The starting design is a nanobody that sits against a mostly helical face of an anti-sigma factor antagonist from Saccharothrix.

Target sequence: MVDPVAGVTATITLHRSVSVVVVRGEVDAATVPVVHTALSAELDRHPRRLVVDLTGVEFIDPTGLRLLADTTQRGERSGTAVAVSASHLAVLRPMRLTGLDQAMTVRGSVDEAVTELLARRSG

Starting nanobody, numbered sequentially along the chain: QVQLQESGGGLVQAGGSLRLSCKASGITLSKYLTTWYRQAPGKERELVALIFQSGDTYTVDSVKGRFTISRDNVQNTVYLEMNNLKPEDTAVYYCNAENIIRSLQYWGQGTQVTVSS

The binder's Leu33 (CDR1) and Leu50 (CDR2) rest on the target's Pro62. The rest of CDR2 reaches the target's Phe59, Arg93, Pro94, Leu97 and Thr98, while CDR3 meets its Leu65, Arg66 and residues 98 to 100. Every structure and binding effect here is a computed prediction, not a measurement. Each design edits the template, the best binder so far.

Up, down or flat: where does glutamate 98 to leucine send binding?

Prediction: Far down. This CDR3 glutamate forms a salt bridge with the target's Arg66, and with leucine no reliable pose emerges. The arginine probably needs its negative partner.

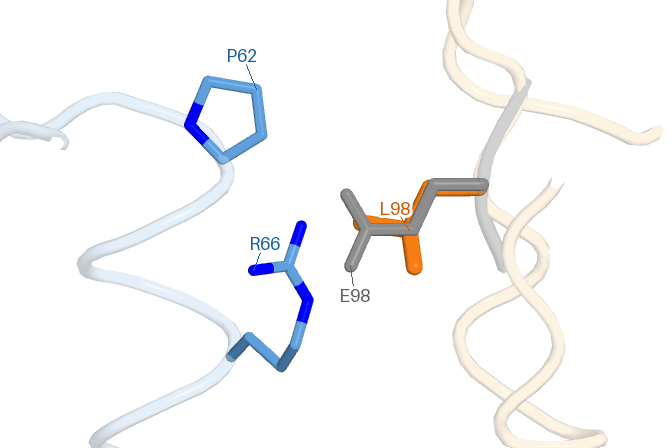
Glutamate 98 to leucine, overlaid on the template's pose near target Pro62 and Arg66, with the old side chain gray, the new orange and target residues blue. The close-ups each come from a single predicted structure, whose polar contacts are dashed; the discussion ignores those that don't recur across predictions.

Would aspartate 56 to tyrosine tighten or loosen the grip?

Prediction: Loosen it greatly. In CDR2, Asp56 pairs with the target's Arg93 and leans on its Leu97. Tyrosine is bulky and uncharged, and the binder's placement becomes uncertain.

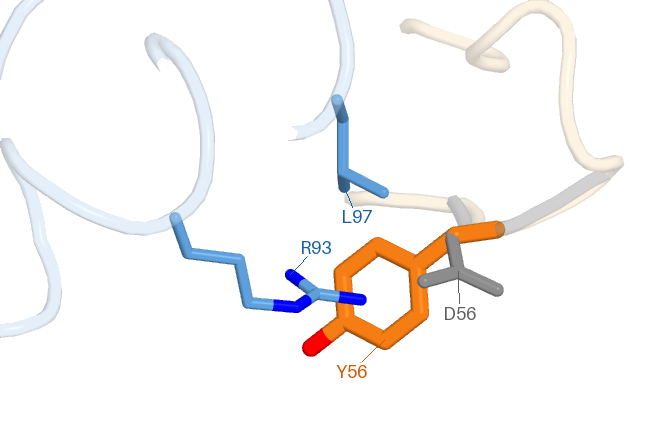
Aspartate 56 to tyrosine, overlaid on the template's pose by target Arg93 and Leu97.

How does glutamate 98 to arginine affect the favourability of binding?

Prediction: It falls sharply. The pose shifts, the new arginine lies against the target's Pro62 and hydrogen-bonds to its backbone, and the target's Arg66 loses both the salt bridge and its bond to binder Gln105. As with leucine, the missing negative charge is the likely cause.

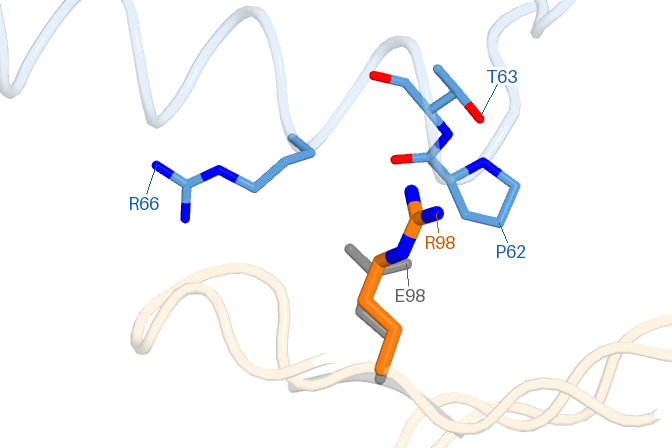
Glutamate 98 to arginine, with target Pro62, Thr63 and Arg66.

Does aspartate 56 to glutamine give the target a stronger partner?

Prediction: No, a far weaker one. Glutamine is polar but cannot form a salt bridge with the target's Arg93, and no dependable pose results. Two very different neutral replacements fare alike, suggesting that the charge matters.

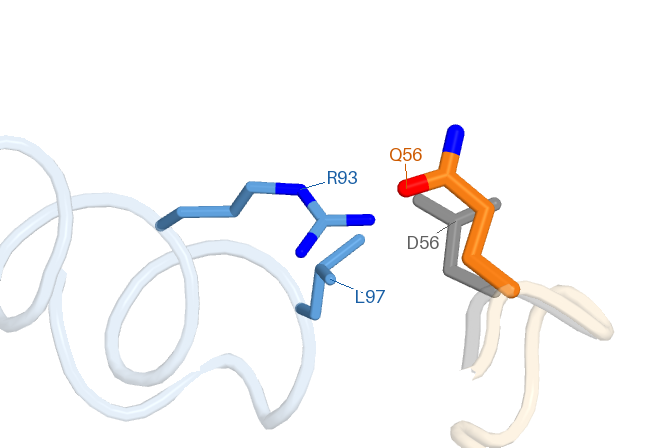
Aspartate 56 to glutamine, overlaid on the template's pose by target Arg93 and Leu97.

Does leucine 50 to tyrosine do anything to binding?

Prediction: Yes, it strengthens it. Leucine touches only the target's Pro62, whereas tyrosine also covers Asp61. Aromatic rings sit well against proline, which may explain the gain. The binder's Leu47 also reaches target Asp61, and its Ile101 backbone bonds to target Gln73. This design becomes the template.

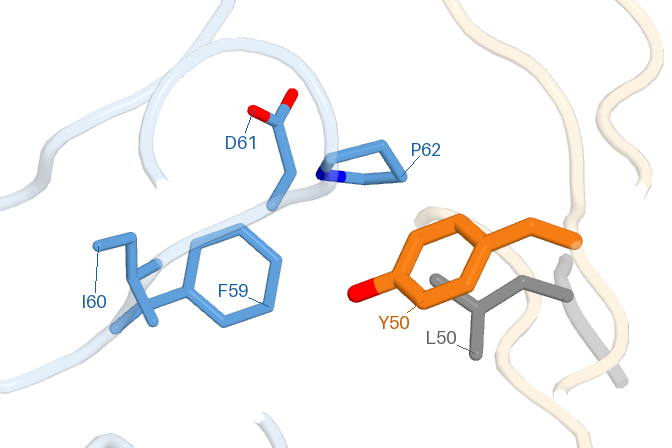
Leucine 50 to tyrosine, with target Phe59, Asp61 and Pro62.

Is binding up, down or flat with phenylalanine 52 to tryptophan?

Prediction: Down. Phe52 in CDR2 lies on the target's Pro94, Leu97 and Thr98. Tryptophan keeps these and adds Leu65, but binder Asp56 slips off target Leu97. The double ring may crowd the site.

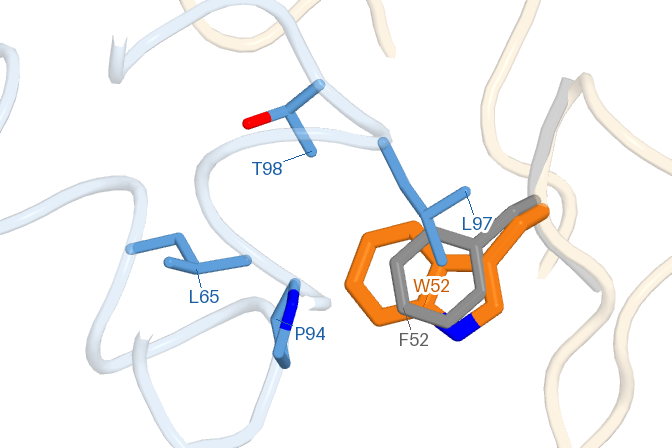
Phenylalanine 52 to tryptophan, with target Leu65, Pro94, Leu97 and Thr98.

Would glutamine 105 to aspartate tighten or loosen the hold?

Prediction: Neither, likely. In the current template this CDR3 glutamine only grazes the target's Arg66. Aspartate makes a salt bridge to it, and binder Ser103 gains contact too. With binder Glu98 already paired there, a second acid perhaps adds little.

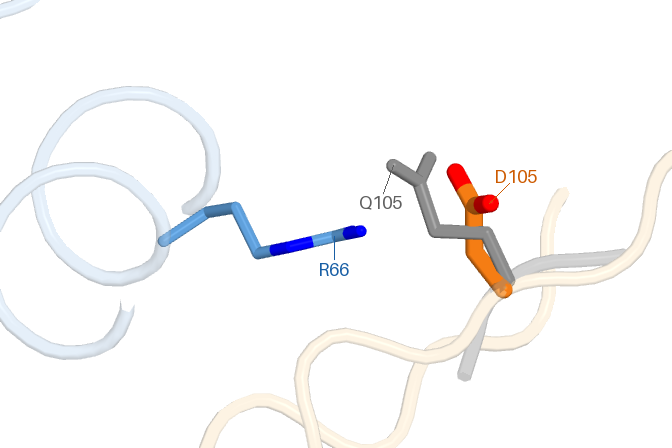
Glutamine 105 to aspartate, with target Arg66.

What does phenylalanine 52 to tyrosine do to the favourability of binding?

Prediction: It goes up. The ring, now bearing a hydroxyl, still lies on the target's Pro94, Leu97 and Thr98. A few contacts elsewhere disappear, including the bond to target Gln73, so the contacts do not explain the gain. Tyr52 joins Tyr50 in the template.

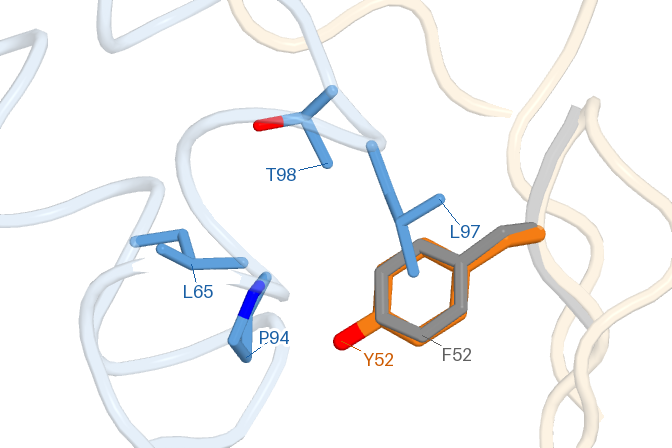
Phenylalanine 52 to tyrosine, with target Pro94, Leu97 and Thr98.

Does threonine 35 to tryptophan make a stronger partner than the template?

Prediction: No, a much weaker one. The small CDR1 threonine just brushes the target's Pro62, while tryptophan presses on Pro62 and Thr63. Binder Leu47 loses that proline, and binder Tyr52 trades target Pro94 for it. The added bulk seems to disturb its neighbours.

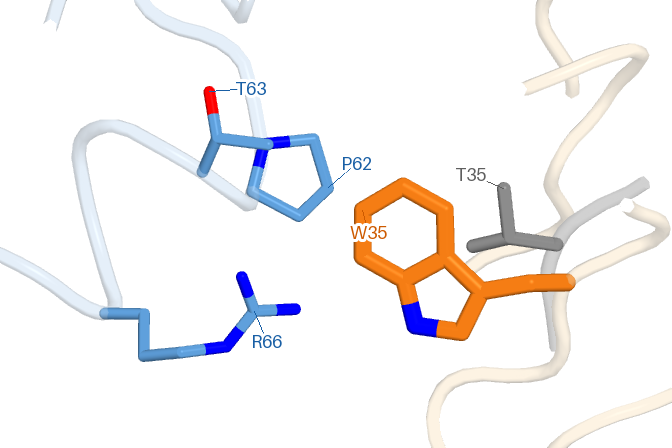
Threonine 35 to tryptophan, with target Pro62, Thr63 and Arg66.

Does isoleucine 101 to histidine matter to binding?

Prediction: Yes, it weakens it severely. This CDR3 isoleucine nestles against the target's Gly99, Leu100 and Ala103. Histidine finds no lasting contact and the pose moves. A polar ring probably suits this nonpolar patch poorly.

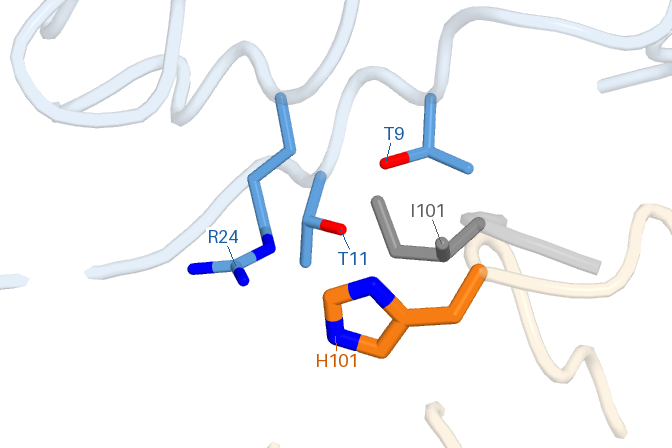
Isoleucine 101 to histidine, with the template overlaid on this design's pose and target Thr9, Thr11 and Arg24 drawn.

Up, down or flat for isoleucine 100 to phenylalanine?

Prediction: Flat. Ile100 in CDR3 touches the target's Leu65 and Thr98, and phenylalanine extends this to its Arg66 and Leu100. Either hydrophobic side chain appears adequate, so the template keeps isoleucine.

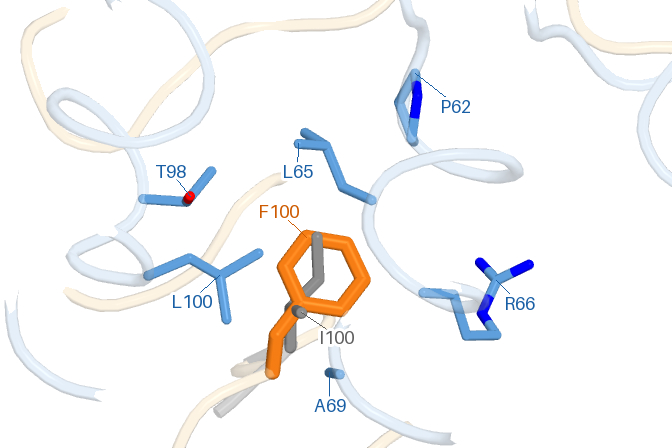
Isoleucine 100 to phenylalanine, with target Leu65, Arg66, Thr98 and Leu100.

Would glutamine 53 to lysine tighten or loosen the grip?

Prediction: Probably neither. This CDR2 glutamine skims the target's Leu97, and lysine skims Leu97 and Thr98. The new charge finds no partner at this fringe position.

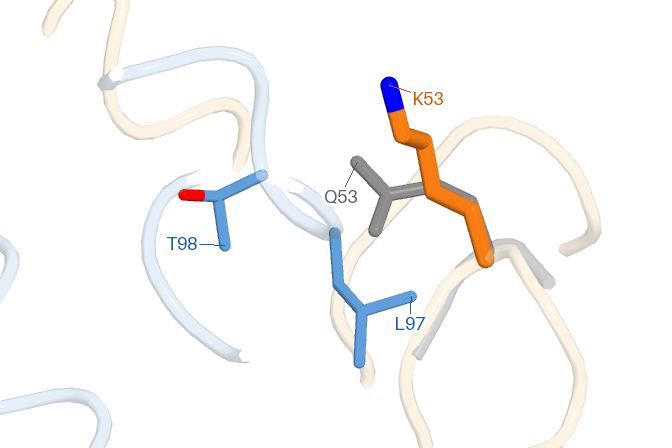
Glutamine 53 to lysine, with target Leu97 and Thr98.

How favourable is binding with both tyrosine 52 to alanine and glutamate 98 to glutamine?

Prediction: Far less favourable. Alanine keeps only the target's Leu97, giving up its Pro94 and Thr98, and glutamine hardly reaches its Arg66. That salt bridge goes, as does the one from binder Asp56 to target Arg93. Either edit could be responsible, and this design cannot separate them.

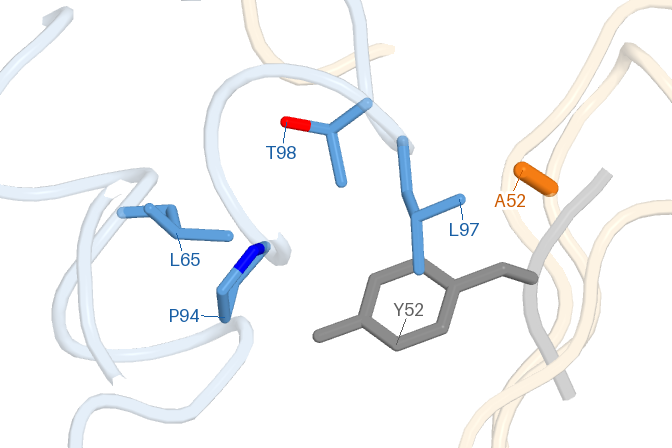
Tyrosine 52 to alanine, with target Pro94, Leu97 and Thr98.

Do isoleucine 101 to valine and serine 103 to histidine together give the target a stronger partner?

Prediction: Yes, a stronger one. Valine preserves the contacts with the target's Gly99, Leu100 and Ala103. Further along CDR3, serine's hydrogen bond to target Gln73 gives way to a histidine that rests on the target's Ala69 and Gln73 and bonds to its Asp70. The broader contact may help, but neither edit is tested alone. Both enter the template.

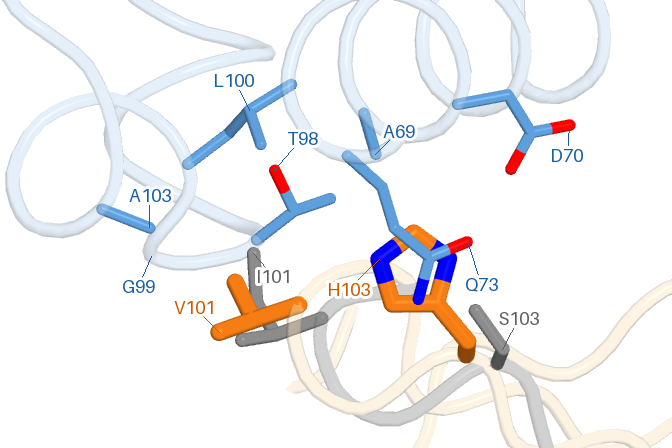
Isoleucine 101 to valine and serine 103 to histidine, with target Ala69, Asp70, Gln73, Gly99, Leu100 and Ala103.

On this template, does isoleucine 100 to phenylalanine do anything to binding?

Prediction: Not really. Isoleucine now touches the target's Leu65 and Leu100, and phenylalanine adds its Pro62, Arg66 and Thr98. Binder His103 loses its bond to target Asp70, possibly offsetting the extra packing.

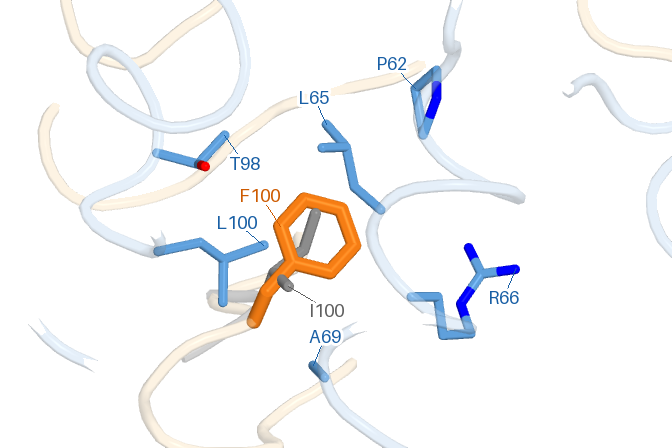
Isoleucine 100 to phenylalanine, with target Pro62, Leu65, Arg66, Thr98 and Leu100.

Up, down or flat when isoleucine 100 to phenylalanine comes with glutamine 105 to arginine?

Prediction: Flat. Phenylalanine makes the same wider contacts, and the bond to target Asp70 again disappears. Where glutamine grazes the target's Arg66, arginine lies against it, like charge beside like. The outcome matches phenylalanine alone, so position 105 seems indifferent to charge.

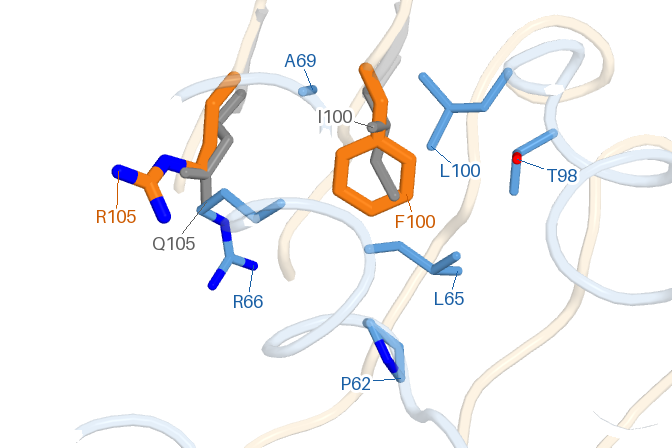
Isoleucine 100 to phenylalanine and glutamine 105 to arginine, with target Leu65, Arg66 and Leu100.

Would tyrosine 58 to methionine tighten or loosen the hold?

Prediction: Neither, it seems. Both side chains at this CDR2 position rest on the target's Phe59, which apparently accepts a flexible nonpolar chain as readily as a ring.

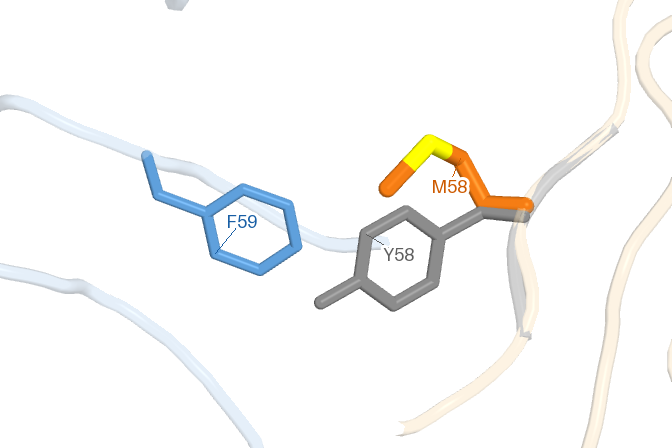
Tyrosine 58 to methionine, with target Phe59.

How is the favourability of binding affected by leucine 33 to phenylalanine?

Prediction: It drops steeply. Both residues touch the target's Pro62, and binder Ile100 even gains target Thr98. The contacts leave the loss unexplained, though a rigid ring may fit badly in this part of CDR1.

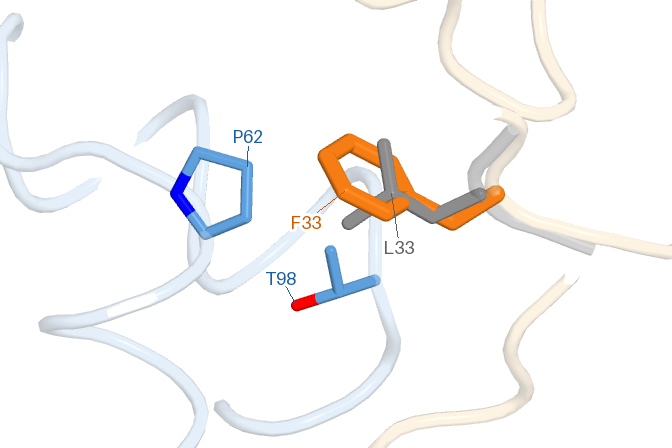
Leucine 33 to phenylalanine, with target Pro62 and Thr98.

Does glutamine 53 to lysine make the current template a stronger partner?

Prediction: No, an equivalent one. Both side chains only brush the target's Leu97 and Thr98, probably too lightly to matter.

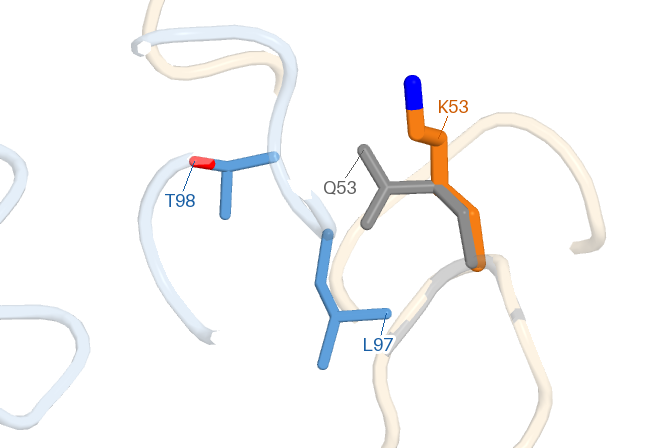
Glutamine 53 to lysine, beside target Leu97 and Thr98.

The best design overall carries leucine 50 to tyrosine, phenylalanine 52 to tyrosine, isoleucine 101 to valine and serine 103 to histidine. Its interface is confidently modelled, and it is predicted to bind far better than the start.

Final sequence: QVQLQESGGGLVQAGGSLRLSCKASGITLSKYLTTWYRQAPGKERELVAYIYQSGDTYTVDSVKGRFTISRDNVQNTVYLEMNNLKPEDTAVYYCNAENIVRHLQYWGQGTQVTVSS

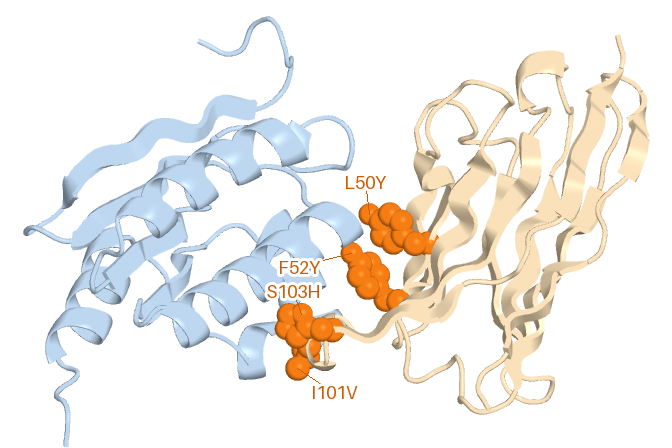
The final complex, with the target pale blue, the binder pale orange and the edited side chains as orange spheres.

For this target, the predictions favour two acids on the binder, Asp56 facing the target's Arg93 and Glu98 facing its Arg66. Between them they favour tyrosines, at binder position 50 over target Asp61 and Pro62, and at 52 over target Pro94, Leu97 and Thr98. In CDR3 they favour a hydrophobic side chain at 100 against target Leu65, and a branched nonpolar one at 101 against target Gly99, Leu100 and Ala103. Valine there does well alongside histidine at 103, which reaches target Ala69, Asp70 and Gln73.

Binder positions 53, 58 and 105 tolerate the replacements tried. The predictions argue against removing either acid, placing histidine at 101, or adding bulk with phenylalanine at 33 or tryptophan at 35 or 52. Extra contacts alone do not reliably improve predicted binding.